# Fitting a helical minibinder to the FMN reductase NtaB

How does a pair of helices grip a surface that is partly greasy and partly charged? Our site on NtaB, an NADH-dependent FMN reductase from Alphaproteobacteria, mixes a serine-rich loop, nonpolar side chains, and both acidic and basic groups. Every polar atom that a binder covers here gives up water and needs something in return.

Here is the target: MSRLTPFTQRELRDAFSRFATGVTVVTTRTETGPVGITANSFSSVSLDPPLVLWMPAKSSSRFAPFTECDRFAIHVMGSGQSAISNGFVKEADMFDSVQTTFAADGTPLIEDCLARFHCATHAVHDAGDHAIVVGKVLDAQHREGDPLIFAHGRYGGFAQA

And here is our 76-residue starting binder: SLVEELADILEDIRNIAENIVSLREALERLKGEDDEEARRYKRRKRQLIDSLSEELARKIEEAAEVLAAIAEEASQ

The two are predicted to dock like this:
């Protein structure tokens, strides 16, 4: 007799939310223009080769662009950048409201982020209701500052213990 | 509310369906591309489409559960 799980999706989500994360905005270019999406699923993977990952949801309207793209950028948001983060939760094209440049390959780059990883798509793996997108880092930048933190379903800040 | 939850699920269903269409269109553009790299890319797209189809089915079941809950609440 099969049983799916001993917990609800809400219970699982609540448990997940105890793990604090940074906040990112991931960007790519499509035939119709630049696209961005806010995500908290970033992880470093490898230094050699230089690999990172993030995980778009299949239920996102932006899933196809980000699983089809050859190039993308992951931007780690600083503590003062919650407005940028909030903008890309609902809107794919908030680039008029932020300082943006474009890489030679057309990738939209958001300026003045805490860190930025310009990537070539290395692999895309199926992962239930998400995909795992692995990027090979072509260029990386960072600055001083504190990260924007996400925990308990809300934004917060870093405080040294 | 249950009605707001239903609306969210229906939006997810729409987005998943649109993602399936987009990936199928990408496969059509690669018809006739047969080198090893193209074959791997097509295989990955097909796998993603299959996975999206499974997620769509799960979302339909979720919608049915919420509808049942709405009907149960209305009987009280």

All structures and binding effects are computed estimates, which only experiments could confirm. Substitutions always refer to the binder, and each trial is compared with the best design so far, the reference.

## 1. R44K/L48V

We begin on helix 2, where R44 rests against target V124, and L48 against target F63 and V124. Carrying R44K/L48V, the binder is predicted to bind worse than the reference. No reliable pose emerges, but both side chains are shorter and may fall short of this nonpolar patch.

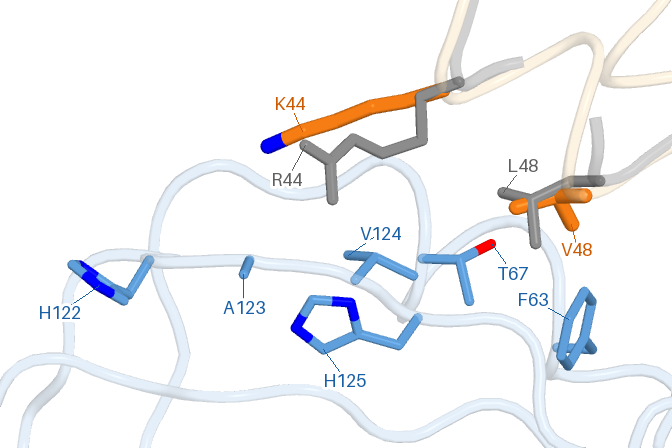
R44K/L48V is overlaid on the reference pose near target F63, T67 and V124, with old side chains gray, new ones orange and target residues blue. Only one of the repeated predictions is pictured each time, with dashes for its possible hydrogen bonds; the text counts only contacts that most of the models share.

## 2. L48Y/L52E

Both leucines touch target F63, and L52 also lies against target K58. With L48Y/L52E, predicted affinity falls far below the reference. The placement is uncertain; plausibly tyrosine crowds the patch, or glutamate brings charge to an aromatic face.

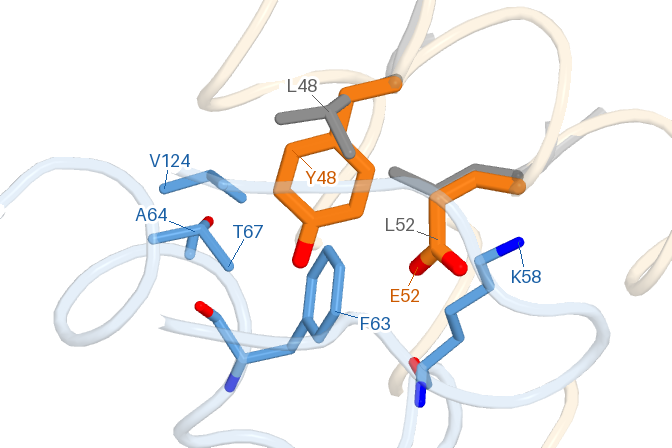
L48Y/L52E is overlaid on the reference pose beside target K58, F63 and V124.

## 3. N15Q/N19K

On helix 1, N15 hydrogen-bonds to the target backbone at S59, and N19 does so at K58, S60 and A64. Our calculations indicate that N15Q/N19K strongly disfavors complex formation. We get no trustworthy pose. Backbone hydrogen bonds demand precise geometry, which longer side chains probably miss.

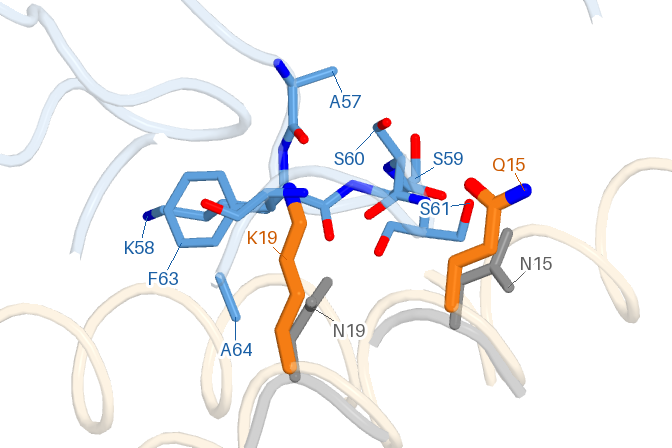
N15Q/N19K is overlaid on the reference pose along target K58, S59, S60 and A64.

## 4. D12S/S51K

D12 leans on target S59, while S51 hydrogen-bonds to target K58 and D126. Edited by D12S/S51K, the binder is expected to bind less strongly. S12 only grazes target S59, and K51 touches target D126 without forming a salt bridge. The lost hydrogen bonds, or a positive charge near target K58, could be responsible.

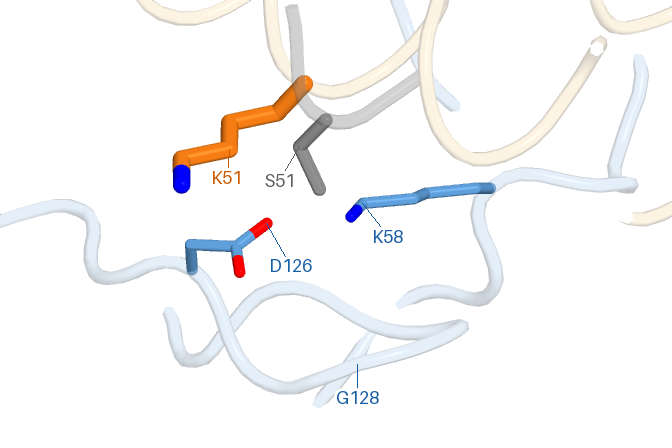
S51K is shown with target K58, D126 and G128.

## 5. A26R/E55D

A26 just brushes target E68. E55 lies against target K58 and D129, close to the latter's like charge. One would expect the A26R/E55D variant to bind much more weakly than the reference. With no dependable pose, we can only suggest that aspartate loses packing while keeping the repulsion, or that arginine fits poorly.

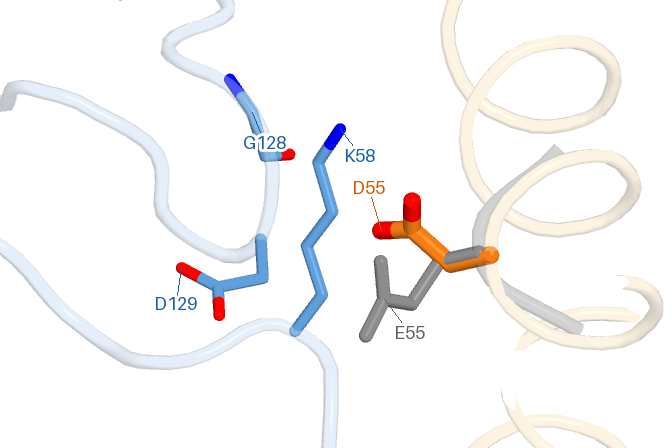
E55D is shown with target K58, G128 and D129.

## 6. R44H/L52Y

Recall that R44 meets target V124, and L52 meets target K58 and F63. Introduced into this binder, R44H/L52Y is a large predicted setback. The complex is not confidently placed; rigid rings may be unable to follow the surface as the original chains do.

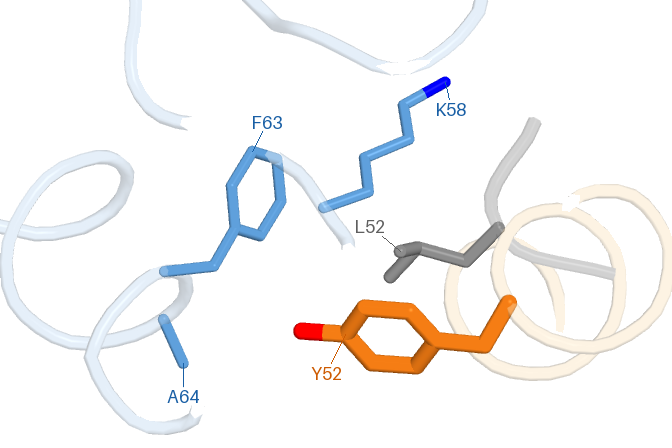
L52Y is shown with target K58, F63 and A64.

## 7. I16N/L48S

I16 contacts target S59, and L48 spans target F63 and V124. Carrying I16N/L48S, the binder is predicted to bind far worse. No convincing pose results. Both substitutions swap hydrocarbon for polar groups, probably reducing the reward for displacing water.

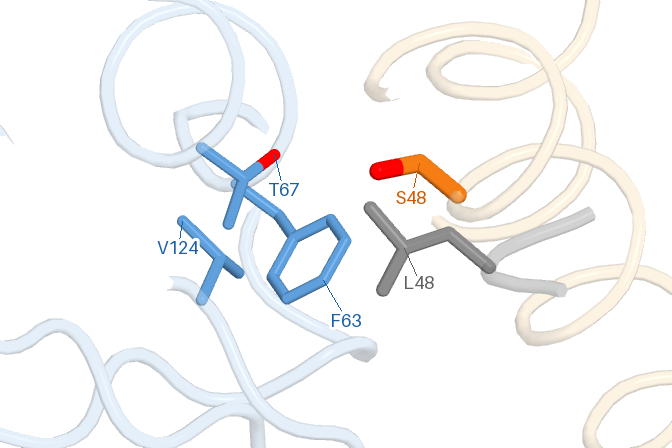
L48S is shown with target F63, T67 and V124.

## 8. I16V/E62A

Here the I16 contact with target S59 is tested alongside E62, which hydrogen-bonds to target Q9. With I16V/E62A, predicted affinity is roughly retained. Valine still reaches target S59, while alanine makes no lasting contact, so that hydrogen bond looks dispensable. We keep the starting design as reference.

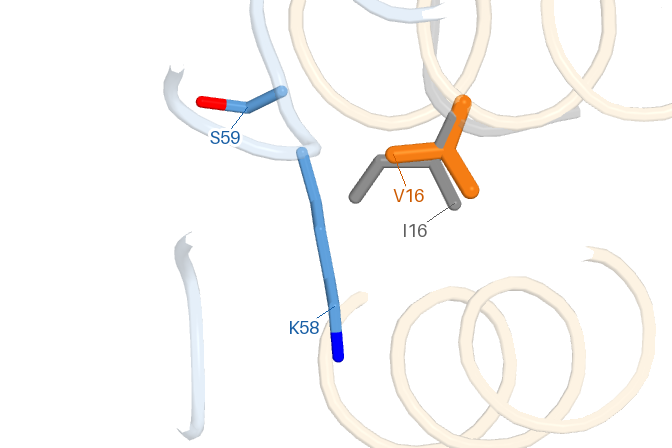
I16V is shown with target K58 and S59.

## 9. L48F/L52R

We return to the leucines on target F63. Our calculations indicate that L48F/L52R strongly disfavors the complex. The pose is unresolved. Phenylalanine stays nonpolar but may be too bulky, and arginine may be repelled by target K58.

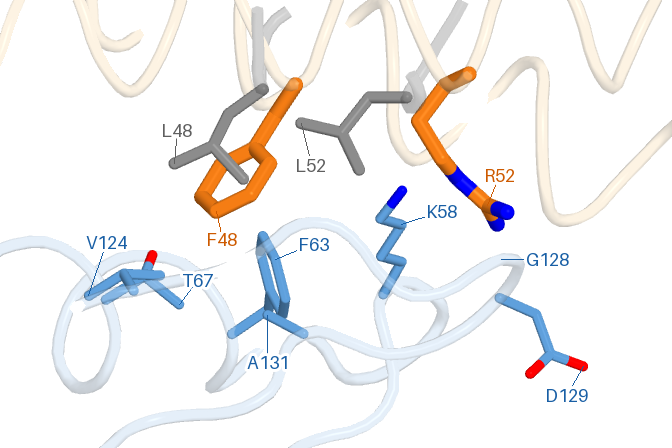
L48F/L52R is shown with target K58, F63, V124 and D129.

## 10. S22Y/E54R

S22, on helix 1, hydrogen-bonds to target E68; E54, on helix 2, has no steady partner. Edited by S22Y/E54R, the binder is expected to bind more strongly, and this becomes our reference.

Y22 keeps the hydrogen bond and packs against target A64, P65 and E68, while R54 forms a salt bridge with target D126. Elsewhere, binder L23 reaches target A64, binder R29 pairs with target E31, and binder I16 leaves target S59. Broader packing and complementary charge could both help, and we cannot divide the credit.

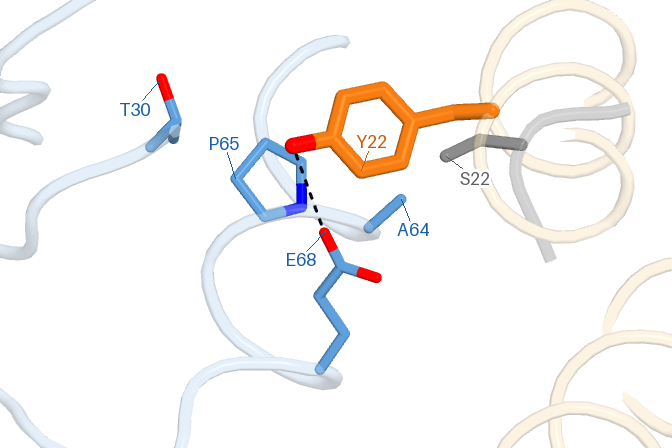
S22Y is shown with target T30, A64, P65 and E68.

## 11. S51G/L67F

S51 hydrogen-bonds to target K58 and D126, whereas L67 has no regular target contact. One would expect the S51G/L67F variant to bind more tightly, so we carry both substitutions forward.

G51 hydrogen-bonds to target K58 through its backbone, binder I16 regains target S59, and F67 stays out of contact. Glycine usually costs helix stability, but here it may allow a closer approach. An indirect effect of F67 is also possible.

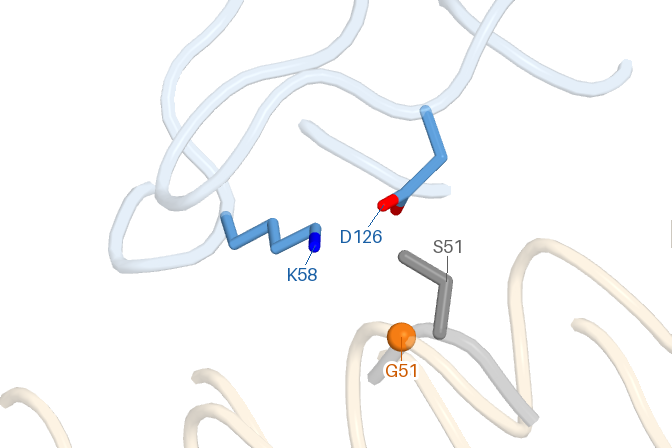
S51G is shown with target K58 and D126.

## 12. I16K/Y22N

I16 sits on target S59, and Y22 covers target A64, P65 and E68. Introduced into the reference, I16K/Y22N is a major predicted setback. No firm pose is found. Asparagine probably cannot replace the ring's broad contact, and lysine may put charge where hydrocarbon fits better.

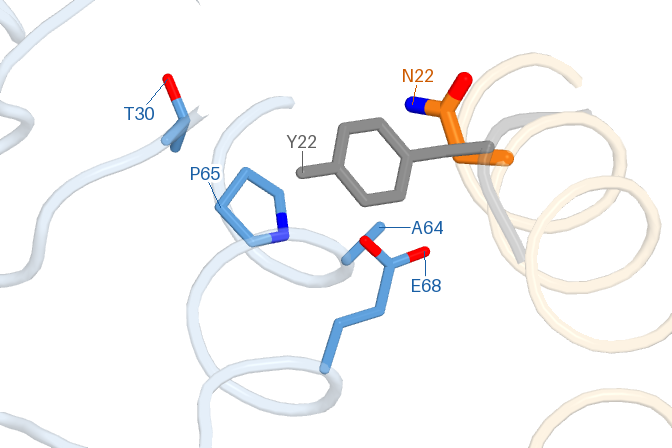
Y22N is shown with target T30, A64, P65 and E68.

## 13. N19Y/G51S

N19 makes its hydrogen bonds to the target backbone, and G51 bonds to target K58. Carrying N19Y/G51S, the binder is predicted to bind far worse, and its placement becomes uncertain. Serine was accommodated at 51 earlier, so suspicion falls mainly on tyrosine, which cannot reproduce the amide's bonding pattern.

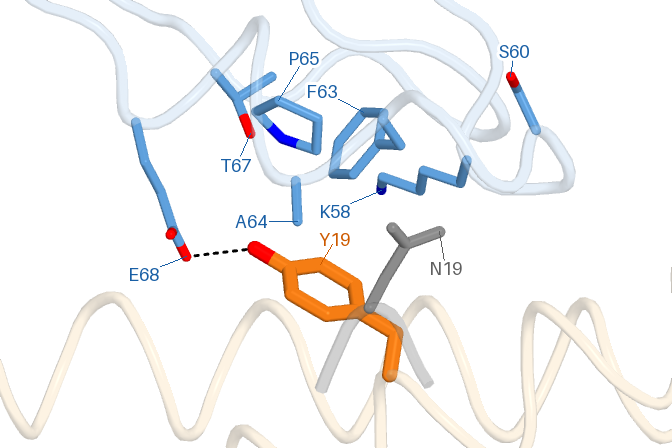
N19Y is shown with target K58, S60, F63 and A64.

## 14. L23F/E55R

L23 touches target A64, and E55 still lies against target K58 and D129. With L23F/E55R, predicted affinity is greatly diminished.

Yet F23 adds contact with target F63, R55 forms a salt bridge with target D129, and binder K45 forms another with target E68. Meanwhile binder Y22 loses target P65, and binder R29 loses target E31. These contacts do not clearly explain so large a drop; perhaps helix 1 is displaced, or R55 repels target K58.

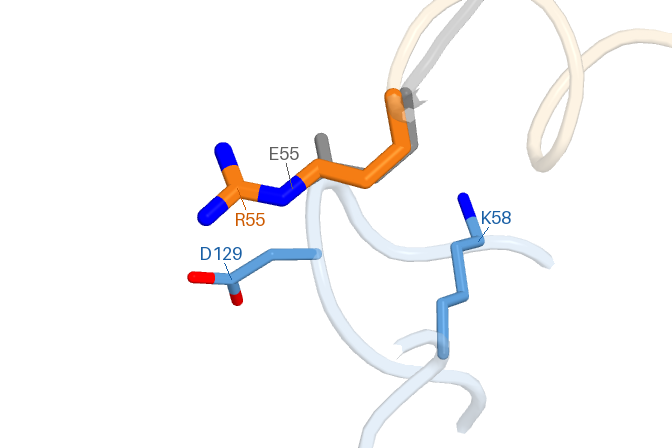
E55R is shown with target K58 and D129.

## 15. K45F/D50E

On helix 2, K45 lies against target E68, and D50 has no persistent partner. Our calculations indicate that K45F/D50E strongly favors complex formation, making this the new reference.

F45 packs against target E68, E50 remains unengaged, and binder R44 gains a hydrogen bond to the backbone of target T67. The ring may cover the glutamate's hydrocarbon stem better than lysine does, and E50 may steady the helix, since glutamate is a better helix former than aspartate. Neither is tested alone.

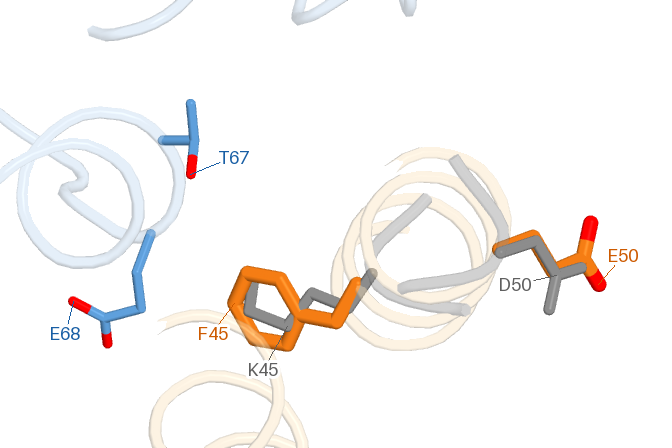
K45F/D50E is shown with target T67 and E68.

## 16. S1G/G32N

S1 and G32 are loop residues with no steady hold on the target. Edited by S1G/G32N, the binder is expected to bind about as strongly. Neither replacement engages the target, which likely explains the indifference, and the reference stands.

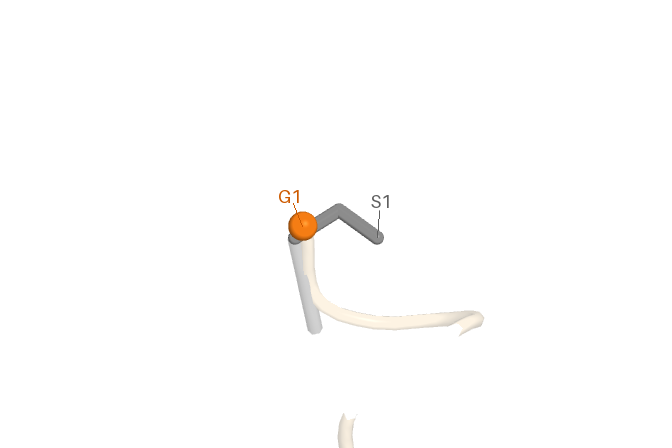
S1G is shown, with no target residue near enough to draw.

## What this target asks of a binder

Our best design carries S22Y/K45F/D50E/S51G/E54R/L67F. It has a confidently modelled interface and is predicted to bind far better than the start.

Its sequence is: SLVEELADILEDIRNIAENIVYLREALERLKGEDDEEARRYKRRFRQLIEGLSRELARKIEEAAEVFAAIAEEASQ

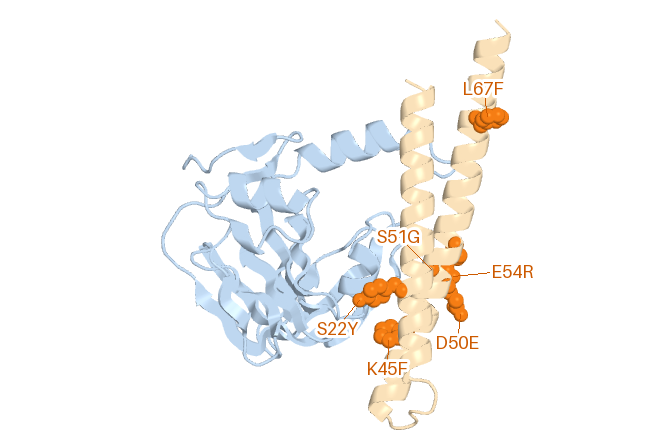
The final complex shows the target in pale blue, the binder in pale orange, and side chains changed from the start as orange spheres.

Because substitutions come in pairs, preferences at single positions are inferences. On helix 1, the predictions favor short amides, N15 and N19, for the target backbone around K58 to A64. They also favor an aromatic Y22 over target A64, P65 and E68, with L23 alongside, and isoleucine or valine at 16.

On helix 2, they favor leucines at 48 and 52 against target F63, R44 by target T67 and V124, and an aromatic F45 on target E68. Position 51 seems best kept tiny, with R54 supplying positive charge for target D126. Glutamate remains the preferred residue tried at 55, despite neighboring target D129.

The predictions argue against enlarging the asparagines, resizing or charging the central leucines, and making position 16 polar. They also caution against judging by salt bridges alone: a variant can gain them and still be modelled to bind much more weakly.